# Editing a minibinder against a Christiangramia endonuclease

The target was an endonuclease from Christiangramia, possibly a single domain of it.

Target sequence: MEEEKWEPVKGYEALYEISNIGRVKRLERTFTCSRGIIYHLKEKILSSKPNKTSGYVTVNLSKDGIKTNHSVHRLVAELFVDNPHNNNVVNHKDENRSNNTAENLEWVTHGENIAYNGAFQKGREKVKKKVYQFSLDGALINTYSYAGAVAKDGFTPNAVTQVCLGNKKSHKGYFWKYELINP

Starting binder: MKKFYNENGELVFELTISDDGLTVPEVVEKFIEYIEENPEEFEDVETLTVFVYDEGDDDDPDEVIITLPKKKR

Structure prediction before any mutation:
Amino acid sequence: MEEEKWEPVKGYEALYEISNIGRVKRLERTFTCSRGIIYHLKEKILSSKPNKTSGYVTVNLSKDGIKTNHSVHRLVAELFVDNPHNNNVVNHKDENRSNNTAENLEWVTHGENIAYNGAFQKGREKVKKKVYQFSLDGALINTYSYAGAVAKDGFTPNAVTQVCLGNKKSHKGYFWKYELINP
Amino acid sequence: MKKFYNENGELVFELTISDDGLTVPEVVEKFIEYIEENPEEFEDVETLTVFVYDEGDDDDPDEVIITLPKKKR
Repeated sequence: MEEEKWEPVKGYEALYEISNIGRVKRLERTFTCSRGIIYHLKEKILSSKPNKTSGYVTVNLSKDGIKTNHSVHRLVAELFVDNPHNNNVVNHKDENRSNNTAENLEWVTHGENIAYNGAFQKGREKVKKKVYQFSLDGALINTYSYAGAVAKDGFTPNAVTQVCLGNKKSHKGYFWKYELINP
Repeated sequence: MKKFYNENGELVFELTISDDGLTVPEVVEKFIEYIEENPEEFEDVETLTVFVYDEGDDDDPDEVIITLPKKKR
């Protein structure tokens, strides 16, 4: 297990540091206000929570009064992960987007990232899945290019999807499968 | 909403307007304006430590040490 190492975030020198395990630190600063009042803002390890939409851990960094959102995995990789081929995408080796330890990160091409993390697999499964309609006797009745297409014949797409997923036994007197294998 | 607590855990200031666009220094300076407007509450205080909490994030405050100027003699 590697000891935690800290480096200045590029473009935020003297303001923020990033560690090789994915923690972001706001460095302490001293401010002088009007009338001789001085305040000292103590350093702080910033709270990092996954973005609800993307699942990536992000952090807001402030410089010159401007907040900018940054992805923690990219900050770690830029400082702690070799990039000999000058690739533009950072991949999580264990497919856990909250594990931003440098050893879990690698620079990849866009195509490699999709294949590695299963993101392409997930997208393929959501975009278009053929749906096969079987009689209760097991005979193939019809093939639809996707679940929504069943609506033209009076079937409910969501109900068909639930049968295909195994959450329902049948819909409107038919079996529905994502595969051309009759039970 | 930001809440300011002293070292004894007592609430000493609350910023009740929307603060989505305010930086931590801007929030602290609102408290400093309050200090300047209420000098009696801070008489004999040379240094004040406050912990500034975000709404819904009570476990990770910003710690701020404020040094007030001494009166001339």

Every structure and binding outcome here was computed, and none was measured.

## The helix and the edge strand

The first step made four edits to the binder: V24→P, E29→K, V64→L and T67→N. On the binder's helix, V24 had rested against target L41, while E29 touched target C33 and hydrogen-bonded to Y39. On its edge strand, V64 lay against that same tyrosine, and T67 paired with the backbone of target I38.

The result was expected to be a much weaker binder, and it was dropped. No reliable pose emerged, and the edits could not be judged separately.

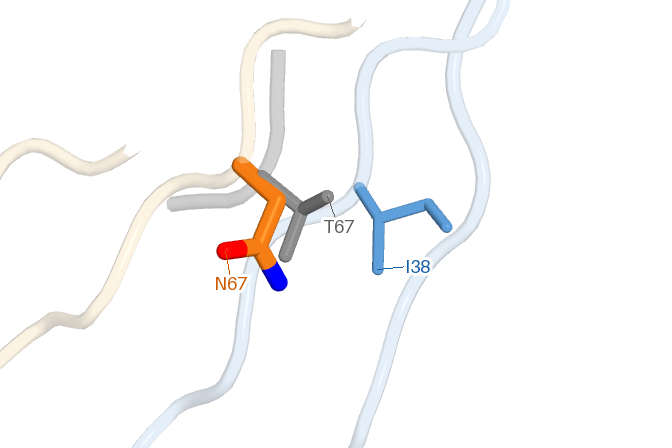
T67→N beside target I38, with the old side chain in gray, the new one in orange and the target in blue. These views use one predicted model apiece and draw its polar contacts as dashes; the description keeps to bonds found in a majority of the models.

## The loop and its adjoining strand

Next came D60→N, in the loop leading into the edge strand. The aspartate had leaned on target K44 and hydrogen-bonded to it through the backbone.

This was expected to be a stronger binder, and it became the working design. N60 kept those contacts and added hydrogen bonds to target S47 and the backbone of I45. An amide can donate hydrogen bonds as well as accept them, which probably suited this stretch better than a carboxylate.

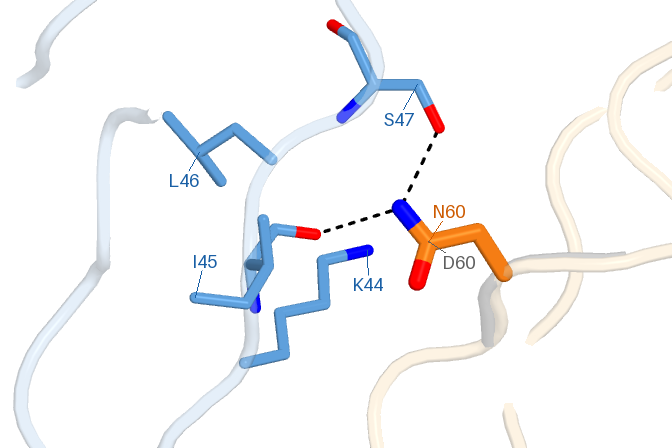
D60→N with target K44, I45, L46 and S47, the old binder laid onto the new pose.

The following step combined P61→W, D62→Q, E63→A and T67→F. P61 had only grazed target K44, but D62 formed salt bridges with target R26 and K44. E63 and T67 paired with the target's backbone at K42 and I38.

A much weaker binder was expected, so the edits were discarded. The complex had no dependable pose. Removing acids while adding bulky rings may have disturbed the strand pairing, though no single edit could be blamed.

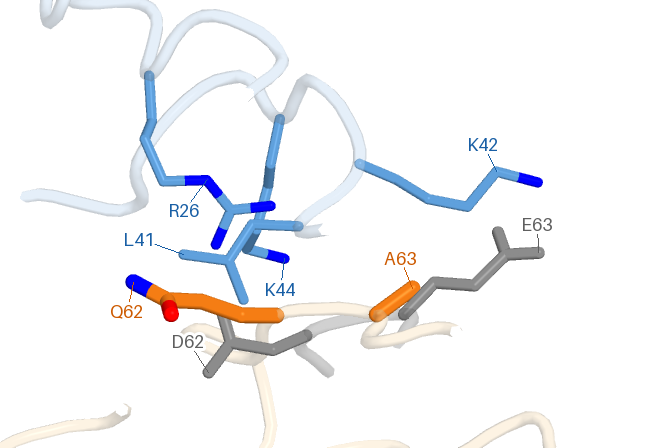
D62→Q and E63→A near target R26, L41, K42 and K44.

Then D62→H was tried alone, replacing the aspartate that bridged target R26 and K44.

The histidine version was expected to be a stronger binder and took over as the working design. The salt bridges disappeared, and H62 settled against R26. Nearby, binder N60 moved its backbone hydrogen bond from K44 to R26 and gained contact with target L46, while binder D54 reached target K67. A flat ring can lie well against arginine, and that fit, with the rearranged loop, plausibly outweighed the lost charge pairing.

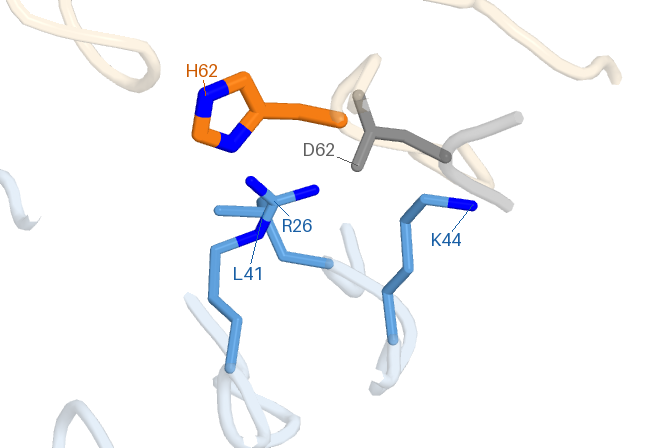
D62→H with target R26, L41 and K44.

## The helix near target R35

The edit E36→K reversed a charge on the binder's helix, where the glutamate had touched target R35 in a salt bridge.

The variant was expected to be neither a stronger nor a weaker binder, and E36 stayed. The lysine put a positive charge close to the arginine, apparently at little cost. The salt bridge may have been worth little, or new hydrogen bonds from binder E29 to target Y39 and binder H62 to target R26 may have compensated.

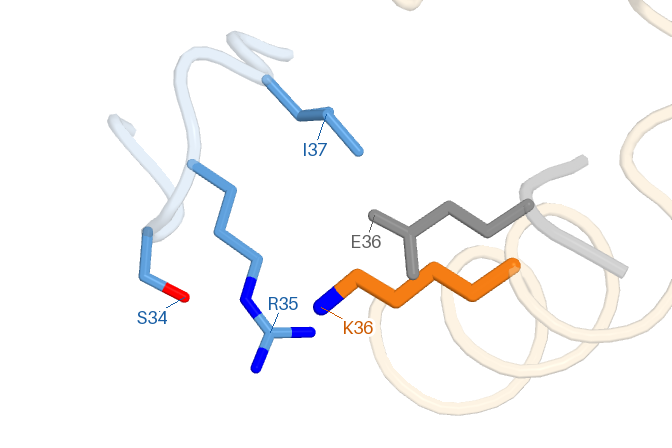
E36→K near target S34, R35 and I37.

At the same position, E36→D shortened the side chain facing target R35 while keeping its charge.

This design was expected to be a weaker binder and was set aside. D36 still formed the salt bridge, so the local contacts did not explain the loss. Farther away, binder N60 let go of target R26 and L46. Aspartate also favors helices less than glutamate or lysine does, which could have mattered.

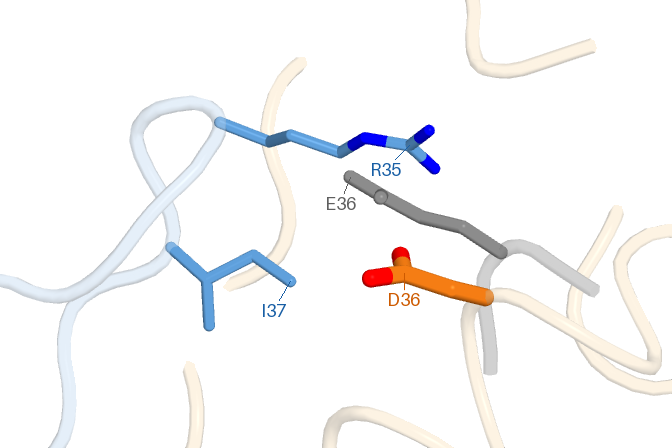
D36, from the edit E36→D, with target R35 and I37.

One helical turn back, E33→A removed another binder glutamate that formed a salt bridge with target R35.

Expected binding was essentially unchanged, and the working design stood. The alanine made no lasting contact with the target, suggesting again that an individual charge pair with R35 contributed little.

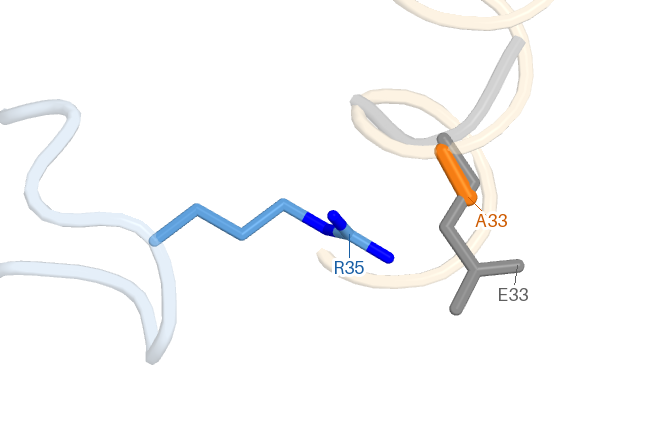
E33→A beside target R35.

## Around target R26 and K44

With H62→Q, a flexible amide replaced the binder's ring against target R26.

The outcome was expected to be a much weaker binder, and histidine was retained. Q62 hydrogen-bonded to R26 and the backbone of target K42, and it touched target L41 and K44. Meanwhile, binder N60 lost its hold on R26 and L46. The glutamine looked well connected, but its contacts apparently could not replace the ring and the loop arrangement that came with it.

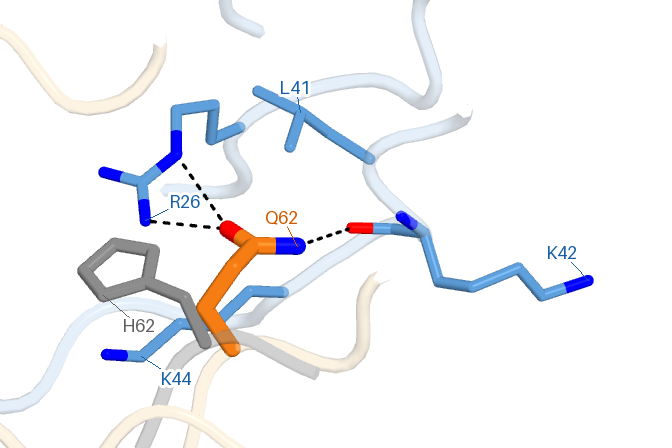
H62→Q with target R26, L41, K42 and K44, the old binder laid onto the new pose.

The edit N60→Q lengthened the binder's loop amide by one carbon. The asparagine had nestled against target K44, L46 and S47, hydrogen-bonding to the backbone of S47 and, through its own backbone, to R26.

The longer version was expected to be a weaker binder and went no further. The pose shifted, leaving Q60 with only a backbone hydrogen bond to K44. This site seemed to need asparagine's short reach as well as its amide.

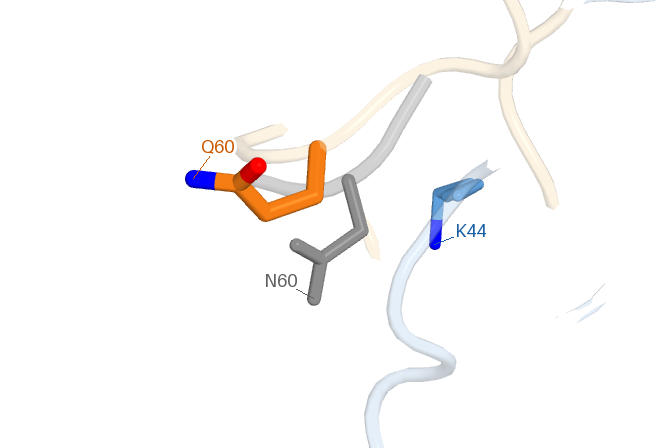
N60→Q beside target K44, the old binder laid onto the new pose.

## The helix face over target Y39

Another step joined L22→T, V28→W, I32→Y and E63→Q. Binder L22 had just brushed target G65. On the helix, V28 sat against target Y39, and I32 against C33, I37 and Y39. E63 held target K42 through backbone pairing and a salt bridge.

Together they were expected to give a much weaker binder, and none was kept. No trustworthy pose was found. Large aromatics may have crowded a face that fitted valine and isoleucine, but the other edits could also have contributed.

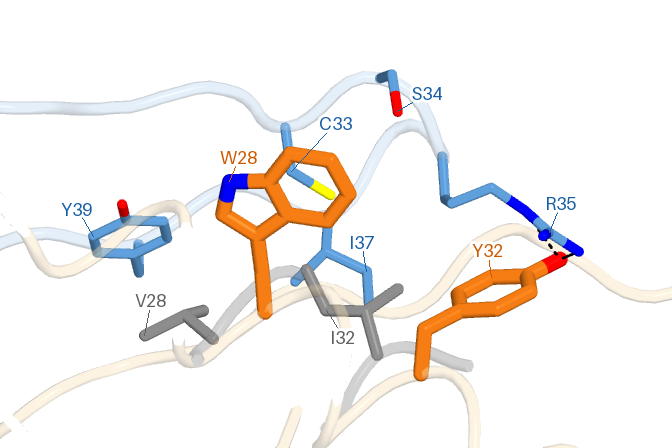
I32→Y and V28→W near target C33, S34, R35, I37 and Y39.

## Charges along the loop and strands

The next set was D54→E, N60→D, H62→D and I65→T. Binder D54 had formed a salt bridge with target K67. N60 touched target R26, K44, L46 and S47, and H62 lay against R26. I65 paired with the backbone of target H40 and touched K42.

The combination was expected to be a weaker binder, leaving the working design in place. E54 had no persistent contact, D60 made only a backbone hydrogen bond to K44, and D62 restored the salt bridges to R26 and K44. T65 preserved the strand pairing. Undoing both earlier gains was the likeliest cause, although this step did not isolate it.

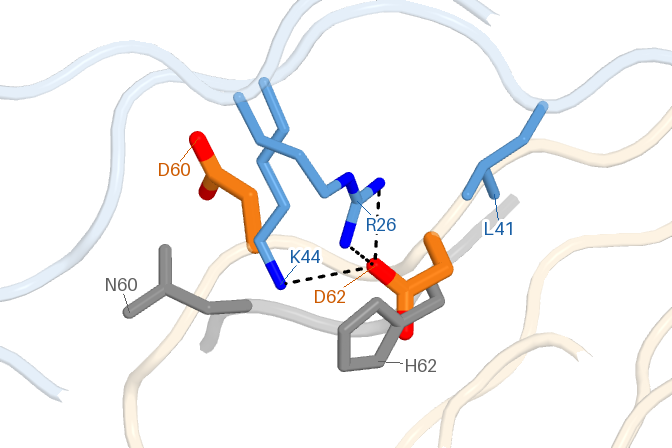
N60→D and H62→D with target R26, L41 and K44, the old binder laid onto the new pose.

In the binder's loop, D59→A removed an aspartate that formed a salt bridge with target K49.

A weaker binder was expected here, so D59 remained. The alanine had no stable target contact, and neighboring N60 switched its backbone hydrogen bond from target R26 back to K44. The aspartate may have helped position the loop as well as supplying a charge.

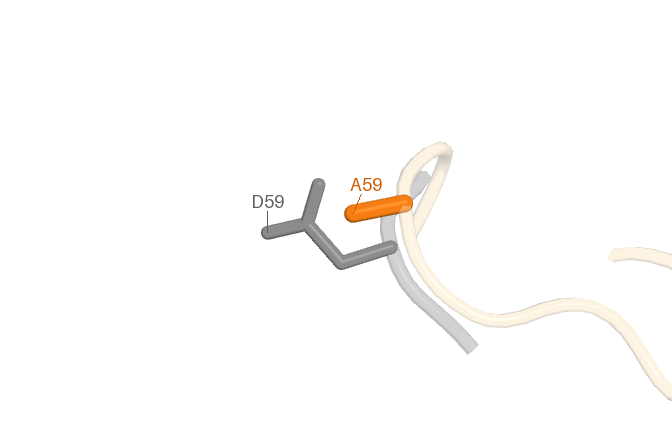
D59→A, with the old binder laid onto the new pose and no target residue close enough to draw.

## The hydrophobic patch

The edit V64→Q put a polar side chain on the binder's edge strand, where valine had packed against target Y39 and L41.

This change alone was expected to make a much weaker binder, and it was rejected. The prediction gave no convincing pose. Valine favors strands and suits nonpolar neighbors, whereas glutamine probably brought an amide into a spot with few hydrogen-bond partners.

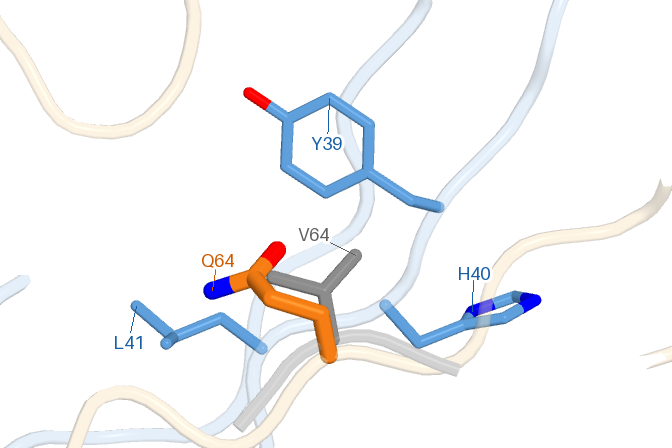
V64→Q near target Y39, H40 and L41.

Near the start of the binder's helix, P25→K replaced a proline resting on target F31.

The lysine variant was expected to be about as strong a binder as the working design, which kept its proline. K25 also lay against F31, presumably because its hydrocarbon stem could supply a similar surface.

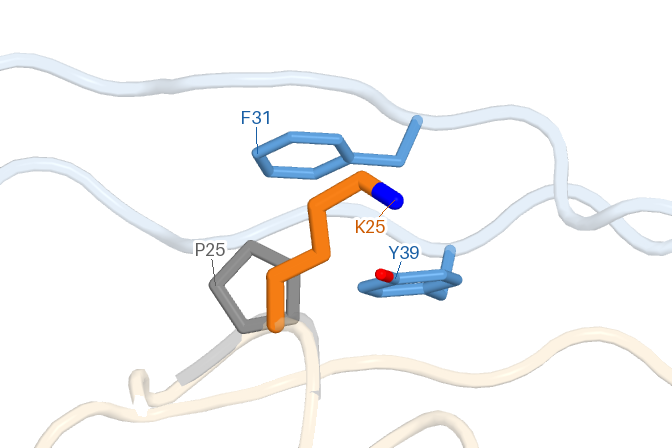
P25→K with target F31 and Y39, the old binder laid onto the new pose.

## The edge strand and its surroundings

The edit H62→E placed a long acidic side chain where the binder's histidine met target R26.

It was expected to yield a much weaker binder and was not adopted. E62 formed salt bridges with target R26 and K44, but binder N60 lost its backbone hydrogen bond to R26. Aspartate, glutamine and glutamate had now all trailed histidine, suggesting that shape mattered more here than complementary charge.

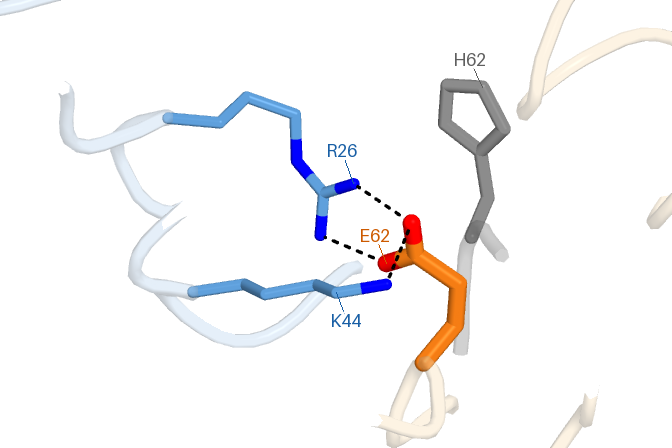
H62→E with target R26 and K44.

A further step made G21→S, E26→Q, D54→F and I65→T. Binder G21 had only skimmed target G65, and binder E26 had no regular contact. D54 formed its salt bridge with target K67, while I65 paired with target H40 and touched K42.

This was expected to be a stronger binder, and all four edits entered the working design. S21, Q26 and F54 made no sustained target contacts, and T65 kept only the backbone pairing with H40. The contacts did not explain the gain, and no edit could be credited individually.

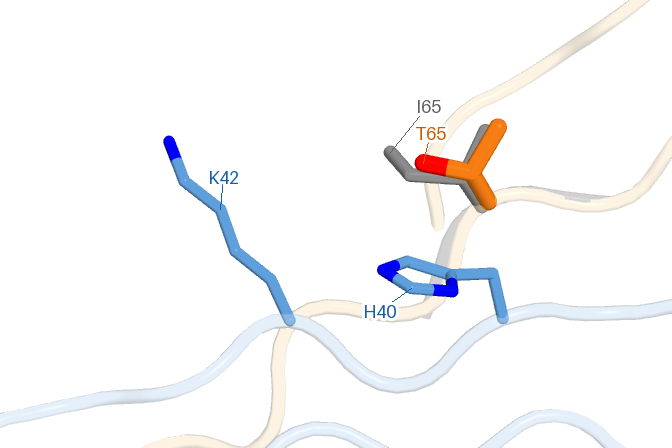
I65→T with target H40 and K42.

## What the target wants

That last working design was the best overall, carrying G21→S, E26→Q, D54→F, D60→N, D62→H and I65→T. It had a confidently modelled interface and was expected to be a much stronger binder than the start.

Final binder: MKKFYNENGELVFELTISDDSLTVPQVVEKFIEYIEENPEEFEDVETLTVFVYFEGDDDNPHEVTITLPKKKR

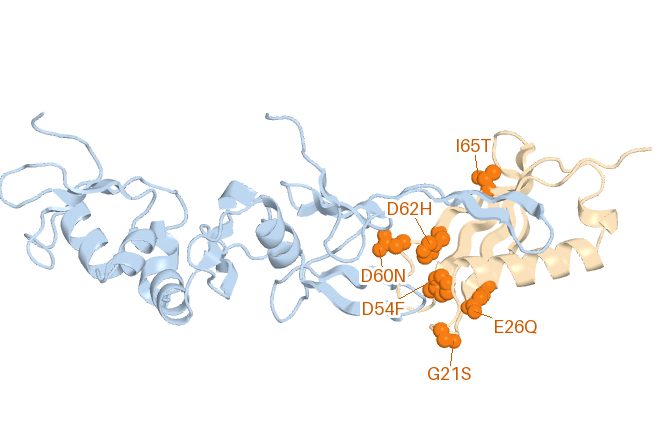
The whole final complex, with the target pale blue, the binder pale orange and the side chains that differ from the start as orange spheres.

The predictions favored an edge strand in which binder positions 63, 65 and 67 paired with the backbones of target K42, H40 and I38. Beside it, the binder's nonpolar V24, V28, I32, V64 and I66 covered target L41, Y39, I37 and C33. Valine at 64 had the most direct support, since glutamine there was very costly. Larger aromatics at 28 and 32 remained suspect, having been tried only in combination.

Around the loop, the predictions favored a short amide at binder position 60 for target K44, L46 and S47, a histidine ring at 62 against target R26, and aspartate at 59. They argued against acids or glutamine at 60 and 62, even though the neighboring target surface was positively charged.

The helix tolerated lysine at 25 or 36 and alanine at 33, but aspartate at 36 was best avoided. Overall, the predictions favored close fit and an undisturbed loop over additional salt bridges.